# Mutating a minibinder against UDP-N-acetylmuramate--L-alanine ligase

A lone tryptophan near the end of the target chain marks one edge of the binding site, beside a hydrophobic patch of strands and helix bordered by polar loops. The target is a segment of UDP-N-acetylmuramate--L-alanine ligase from Enterobacterales, and the binder is an 85-residue helical minibinder.

Target sequence: MNTQQLAKLRSVVPEMRRVRHIHFVGIGGAGMGGIAEVLANEGYQISGSDLAPNPVTQHLSALGAIIYFNHRPENVTDASVVVVSSAISADNPELIAAREARIPVIRRQKCWRN

Starting binder sequence: MTKEEAKRFIKELKKNGNVALLLVVLMFEPLSPKEVAEIVTLEEAEELLKAHDKIVEVTKGYEDDDINFPEIRKELKEIIEIAKQ

Predicted structure:
């Protein structure tokens, strides 16, 4: 399925005027990638950032996700919500930009080791 | 986000029928099963469990130091039991 087909599906879903675009900071982890894949299949527009490509980012890109291999403020511009891996520092420019734009930030809390 | 912000965000997500994203908030924010059961219905809690199991299947039950899928599943079952009351 190409990017045009995904965009068309999103445009016919009645929920498109609500949360439409989910951006992941640190998208290349197995857990984050699995979450992103499920959400992409639910019709959300998915974008994410990481420092380097890996099999997870390649798979997500094939599903139509937009992947950035940097951390820049403009990466979050169109996001309705930002999900952040615990590996990402608090001074990451994407997190700062999201807070300045008042985009909800779901930051990874602590591990579920209990 | 804070617990109060997370609760408000969950209520907004419920209005929009977005169960999969609701699950993501529950995975990452510090809400107890009781707190969640106060804001979701039984039907919504059952859908959350289905969404969780789909994520587990996509990841192949993959180890992830940061996401404990068995613990999340246990909490989702607890939420369902509370919601039945």

All structures and binding outcomes here are computational predictions, not measurements. Each candidate is made from the parent, the best design up to that point, and is compared with it.

At the start, binder helix 2 lays L21, V24, M27 and F28 across the hydrophobic patch. Helix 4 meets the target helix carrying I35 and V38, the following loop reaches target G31 and S86, and helix 5 rests against the tryptophan, W112.

## L21I

L21I leaves predicted binding essentially unchanged. In helix 2, the leucine rests against target V19, I22 and Y44, whereas isoleucine keeps only I22. Binder I72 also loses its contact with target W112. The position appears to accept either aliphatic shape, and the parent stays as it is.

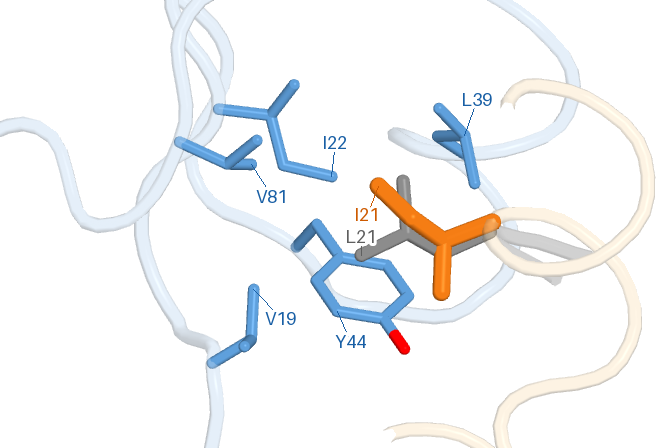
L21I, with the old side chain in gray, the new one in orange, and target residues including V19, I22 and Y44 in blue. These views use one predicted model apiece and draw its polar contacts as dashes; the discussion ignores those that don't recur across predictions.

## D66E

D66E is predicted to strengthen binding and gives the new parent. The loop aspartate hydrogen-bonds to target S86 and, through its own backbone, to R108. Glutamate instead lies against target S85, bonding to it and to the backbone of S86. Its extra methylene may help the carboxylate reach these donors in this setting.

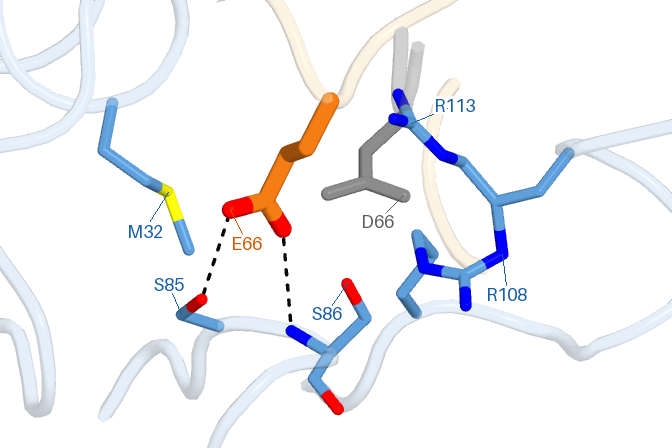
D66E beside target S85, S86 and R108.

## L21A+F28I+D65E+F69L

L21A+F28I+D65E+F69L is far inferior by the score, and no reliable complex is predicted. In the parent, binder F28 sits among target M32, V83, I106, R107 and R108, while L21 covers target V19 and I22. Binder F69 meets target G31, and D65 only grazes R113. Shrinking several hydrophobic side chains plausibly hollows out the interface, but no single mutation can be blamed.

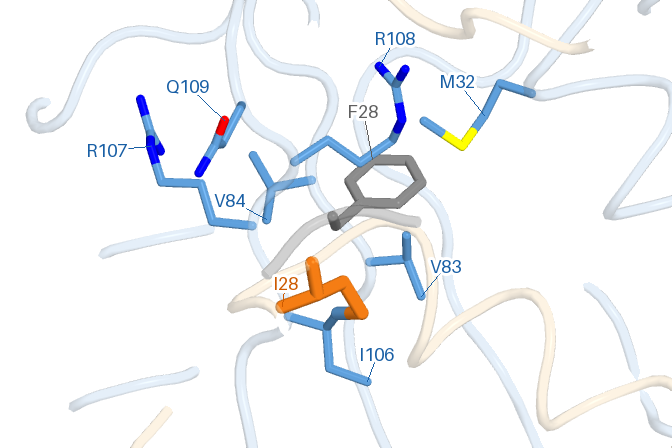
F28I among target M32, V83, I106 and R108.

## F9I+F28M+E66F+I67F

The candidate F9I+F28M+E66F+I67F underperforms severely in silico. It removes the aromatic rings that meet target V81 and P104 (binder F9) and the patch around V83 (binder F28). It also adds rings to the binder loop facing target S85 and G31, where they may crowd the surface and cannot replace the hydrogen bonds of E66. Its placement is too uncertain to confirm either explanation.

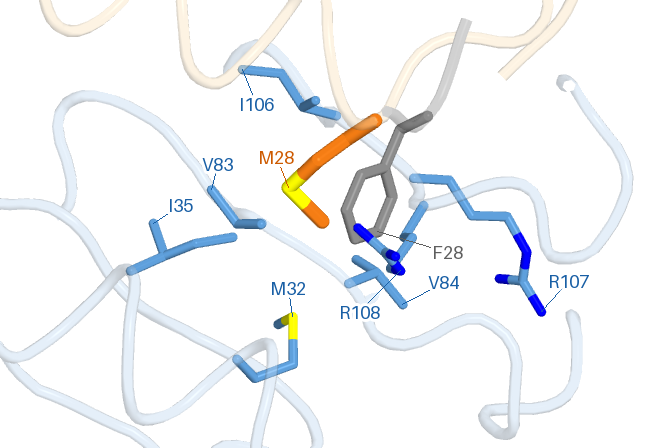
F28M with target M32, I35, V83 and I106.

## E29A+V58K+D64L+E66L

E29A+V58K+D64L+E66L is predicted to be highly damaging and yields no dependable binding geometry. Binder E29 and D64 make only marginal contact in the parent. Leucine at 66 cannot form the glutamate's bonds to the target serines, and lysine at 58 puts a long, charged chain where valine fits against target G34, E37 and V38. Either change could contribute.

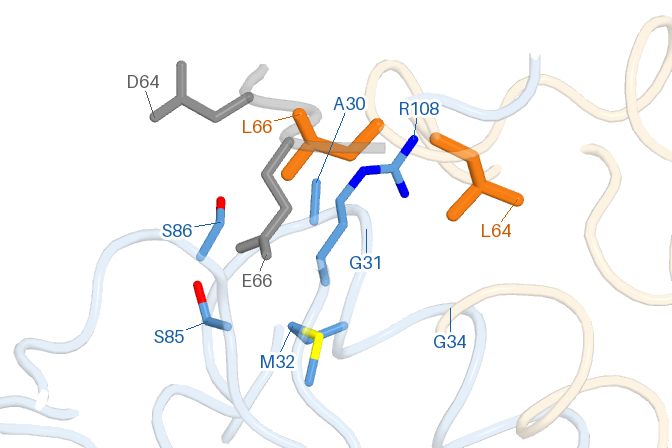
E66L and D64L near target A30, G31, S85 and S86.

## F28M+K54I+I55T+E66Q

Together, F28M+K54I+I55T+E66Q are expected to hurt binding greatly. In the parent's helix 4, K54 leans on target V38 and I55 covers I35 and V38, so threonine at 55 would offer a hydroxyl to a nonpolar surface. The binder also gives up the F28 ring and the E66 charge. These effects cannot be separated, and the modelled arrangement is unreliable.

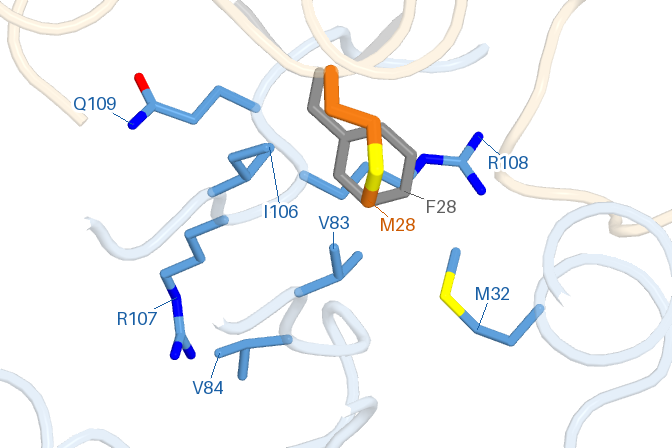
F28M beside target V83, I106, R108 and Q109.

## D65T

D65T is predicted to be tolerated, with no clear gain, and is not carried forward. The loop aspartate only brushes target R113, while threonine settles against A30 and G31 at the start of a target helix. Added contact on this surface does not by itself improve the prediction.

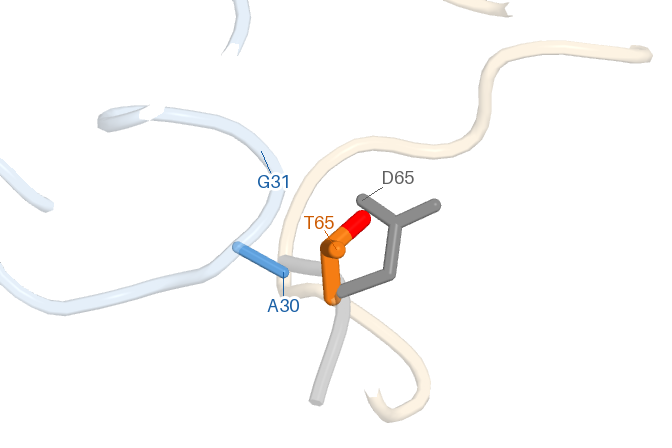
D65T next to target A30 and G31.

## N68L

With N68L, the candidate performs on a par with the parent in silico and is set aside. This loop position trades a glancing contact with target W112 for one with R108. Elsewhere, binder F9 and V25 gain target I106, and binder Y62 shifts from A30 to G33. Binder V24 leaves target V83, and E66 loses its bond to S85, so gains and losses may cancel.

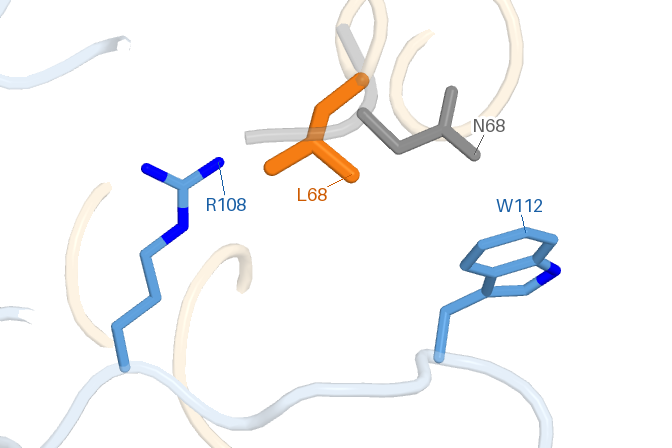
N68L with target R108 and W112.

## M27N+F28L+Y62M+D65F

M27N+F28L+Y62M+D65F is predicted to weaken binding sharply, leaving the binder without a well-defined position. Asparagine puts a polar amide where binder M27 covers target I35, and leucine offers less surface than F28. In the loop, the Y62 ring that meets target A30 and V56 is removed, and D65 becomes hydrophobic. Poorer packing by helix 2 is one plausible cause.

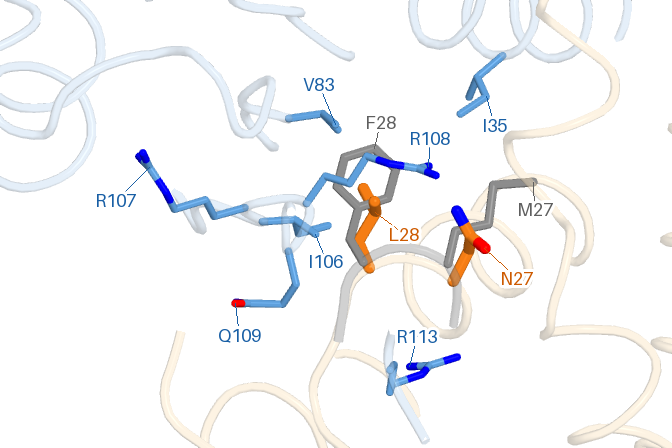
F28L and M27N near target I35, V83, I106 and R108.

## E66W

E66W underperforms the parent in silico. Tryptophan lies against target M32 and R108 and makes a backbone hydrogen bond to R108, but the glutamate's bonds to S85 and S86 disappear. Neighbouring binder I67 also loses target I35. This single mutation suggests that polar bonding to the serines is worth more here than the packing of a large ring.

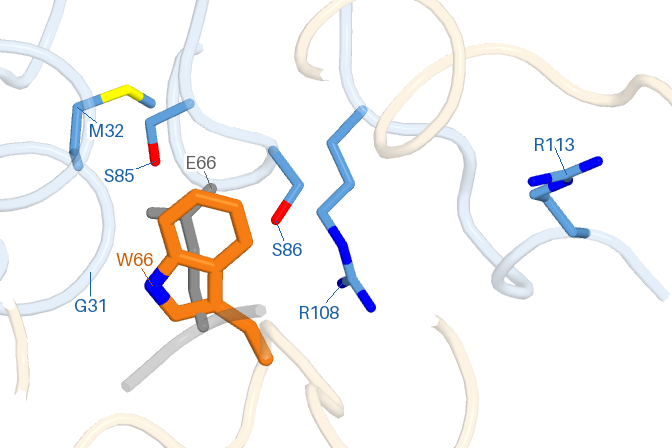
E66W among target M32, S85, S86 and R108.

## M1G+V25L+F28V+E66M

By the score, M1G+V25L+F28V+E66M is greatly inferior, and its bound structure cannot be trusted. Binder M1 and V25 only skim the target strand around I106 in the parent. Likelier liabilities are valine at 28, much smaller than the ring it replaces, and methionine at 66, which has no carboxylate for the target serines. Neither is tested alone.

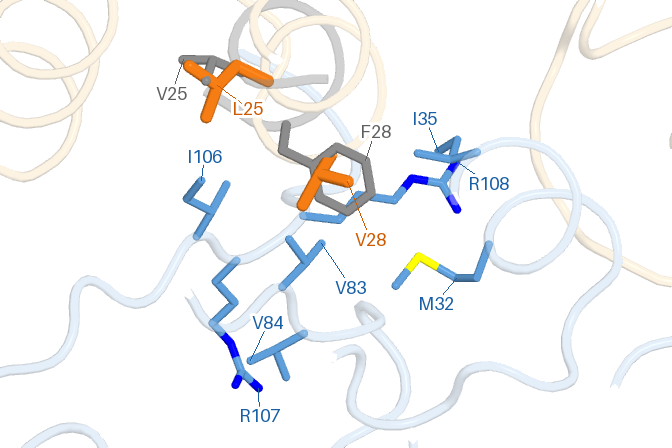
F28V and V25L with target M32, V83 and I106.

## E29R+Y62W+E66A+I67L

For E29R+Y62W+E66A+I67L, the prediction is much weaker binding, with no credible docked arrangement. Alanine removes the side-chain bonds from binder position 66 to target S85 and S86. Y62W and I67L reshape the same loop where it meets target A30, G31 and I35, and E29R brings a positive charge near target R107. The loss may reflect several of these changes.

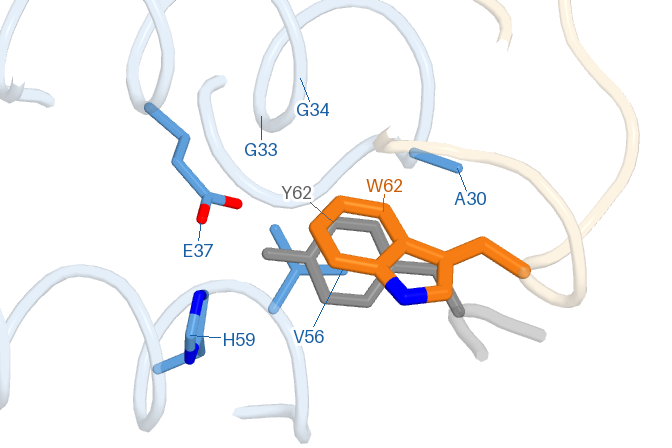
Y62W near target A30, G33, V56 and H59.

## F9Y+N18D+D65E+E66D

F9Y+N18D+D65E+E66D outperforms the parent in silico and replaces it. In helix 1, Y9 preserves the packing on target V81 and P104. Binder D18 keeps the hydrogen bond to target Y44 and adds a salt bridge to R20, which neutral asparagine cannot form. Binder E65 makes little contact, while V25 gains target I106 and L21 loses V19.

Position 66 returns to aspartate, now bonded to both target S85 and S86, so the longer glutamate is not required to reach them. The gain belongs to the whole combination and does not show that the reversion helps alone.

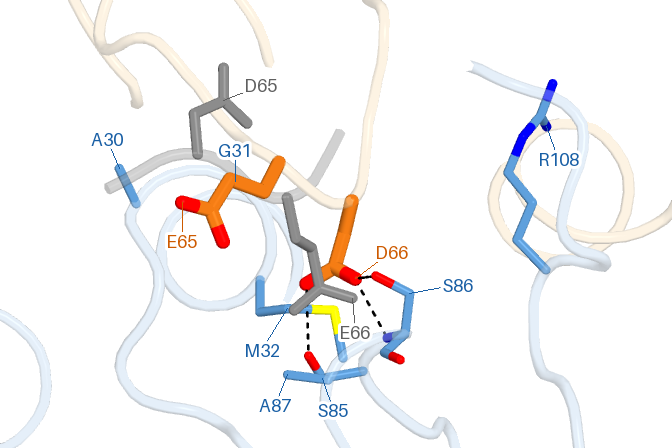
E66D and D65E beside target G31, S85, S86 and R108.

## N16Q+A20L+V58A+I67V

N16Q+A20L+V58A+I67V is expected to hurt binding and is not retained. Leucine at binder position 20 gains packing on target V38, L39 and E42, but A58 keeps only a faint contact with V38, and position 67 moves from target I35 to G31. Binder Q16 stays peripheral. Among other shifts, binder L21 loses target I22 and F69 loses G31. The contacts do not single out a cause.

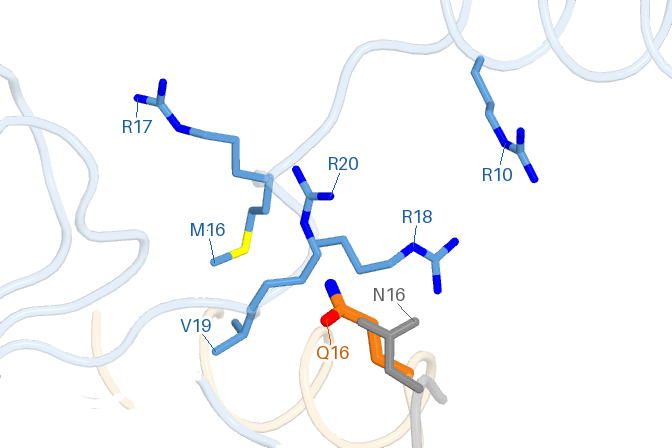
N16Q near target R17, R18 and R20.

## V58A

On its own, V58A is predicted to be advantageous, and the candidate becomes the parent. Alanine in helix 4 keeps target G34 and E37 but gives up V38, and binder Y62 loses target A30. The gain therefore does not come from more contacts. Because glycine leaves the target's helical backbone exposed, a small side chain opposite may let the helices fit more comfortably. The preceding candidate's loss probably arises from its other mutations or their interplay with this one.

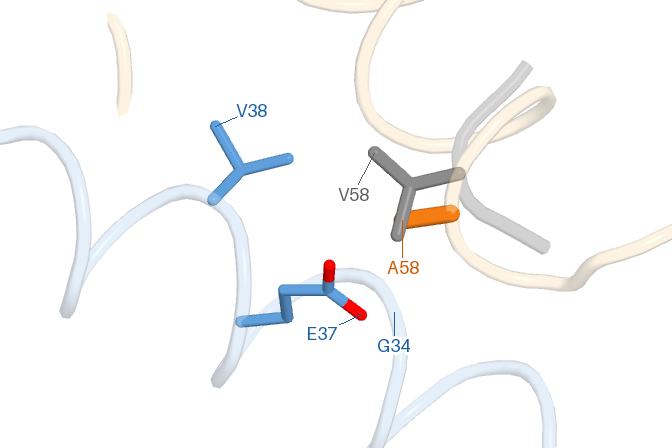
V58A facing target G34, E37 and V38.

## N16Q

N16Q alone is inferior to the parent by the score. Both amides in helix 1 make only slight contact, asparagine with target S11, V12 and R18, and glutamine with R17. Farther away, binder M1 and F28 lose backbone hydrogen bonds to target Q109, and L26 loses its bond to K110. Those losses may matter, but the local contacts do not explain how they arise.

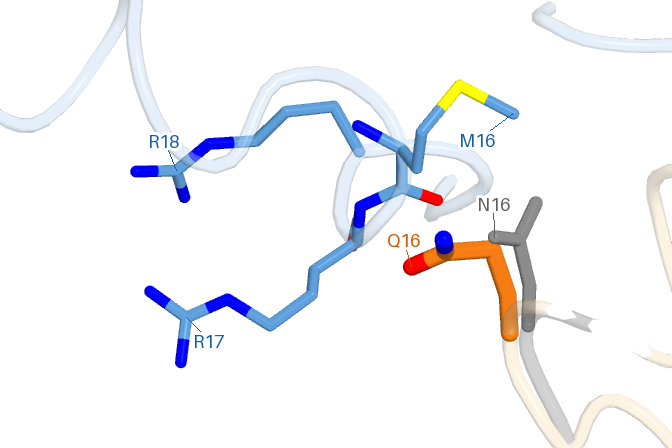
N16Q with target M16, R17 and R18.

## E43D

E43D is neutral by the score, so the parent is kept. Neither residue at this helix 4 position makes persistent contact with the target. Little effect is expected from shortening such a side chain while preserving its charge.

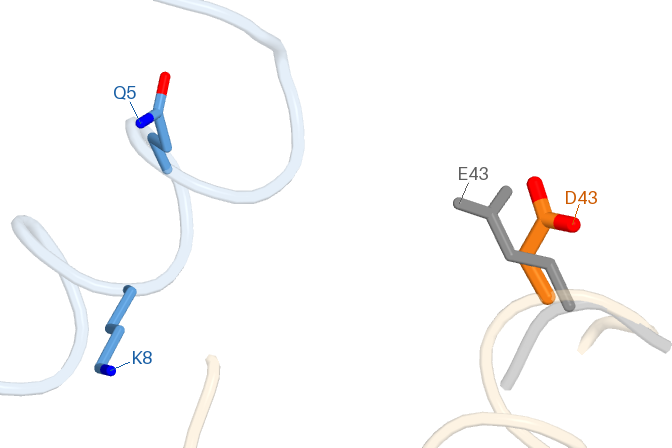
E43D shown with target Q5 and K8.

## M1S+L26S+N68L+E71W

M1S+L26S+N68L+E71W underperforms by a wide margin in silico and cannot be placed reliably on the target. In the parent, the backbones of M1 and L26 bond to target Q109 and K110, while N68 and E71 flank target W112. Serine could keep backbone bonds but may destabilize helix 2, and a tryptophan at 71 may crowd W112. N68L is tolerated in an earlier parent, which points tentatively to the other mutations.

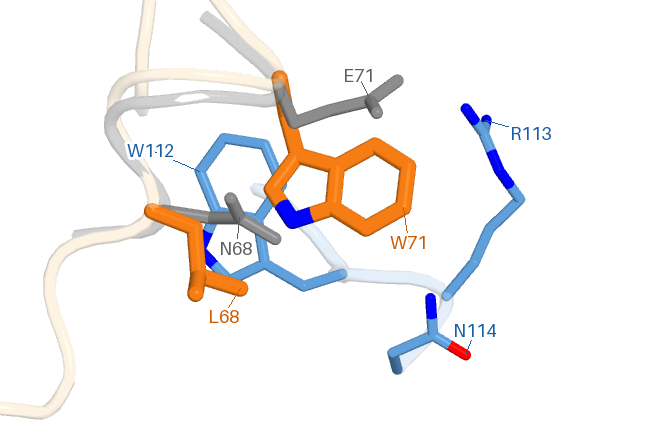
E71W and N68L, overlaid on the parent's pose, with target W112, R113 and N114.

## E29G

E29G is predicted to weaken binding and is not adopted. The glutamate, just after helix 2, hydrogen-bonds to target Q109, which glycine scarcely reaches. Adjacent binder F28 loses its packing on target R107 and its backbone bond to K110. New contacts with target G34 and M32 do not compensate. Glycine may both remove a polar anchor and loosen the backbone that positions F28.

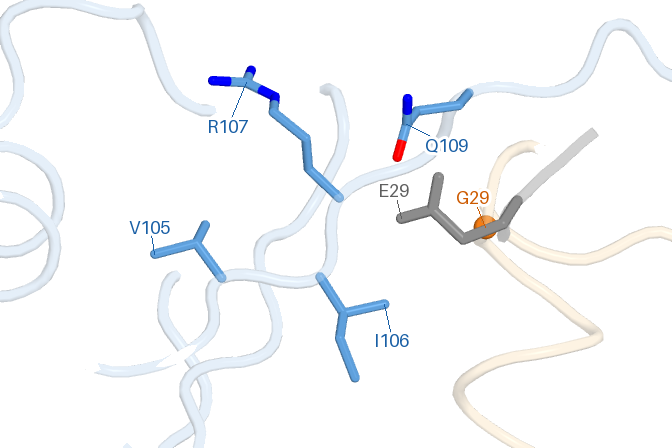
E29G beside target I106, R107 and Q109.

## The resulting design

The best design is the candidate made by V58A alone, which is far superior to the start by the score and has a confidently predicted interface. Overall it carries F9Y+N18D+V58A+D65E, with position 66 back at aspartate.

Final binder sequence: MTKEEAKRYIKELKKNGDVALLLVVLMFEPLSPKEVAEIVTLEEAEELLKAHDKIVEATKGYEDEDINFPEIRKELKEIIEIAKQ

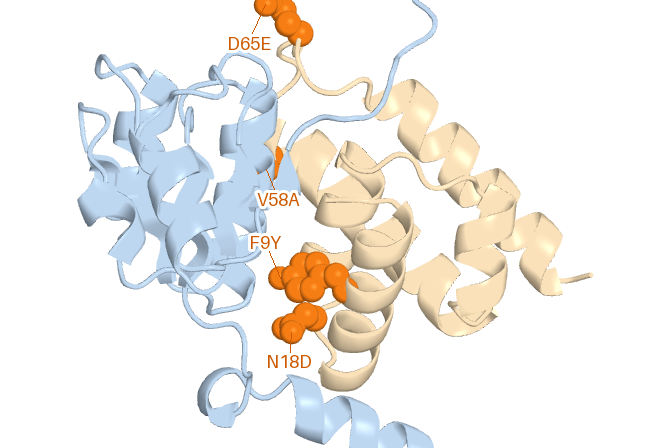
The whole final complex, with the target in pale blue, the binder in pale orange and side chains that differ from the start as orange spheres.

## What the target wants from a binder

The predictions favor a hydrophobic face on binder helix 2, formed by L21, V24, V25, M27 and F28. F28 fills the patch around target M32, V83 and I106, and its backbone pairs with Q109 and K110. Every candidate that replaces it fares far worse, though always with other mutations present. Next to it, glutamate at 29 is favored over glycine.

At binder position 66, the predictions favor an acidic side chain facing target S85 and S86, and the final aspartate also forms a salt bridge with R108. At 58, opposite target G34, alanine is preferred to valine.

Around the rim, the best design has an aromatic residue at 9 against target V81 and P104, and N68, E71 and I72 against target W112. Its D18 hydrogen-bonds to target Y44, although the R20 salt bridge is absent from the final model.

The predictions argue against a bulky hydrophobic residue at 66, glycine at 29, glutamine at 16 and combinations that strip packing from helix 2. They favor preserving the hydrophobic center and its neighbouring hydrogen bonds over simply adding contact.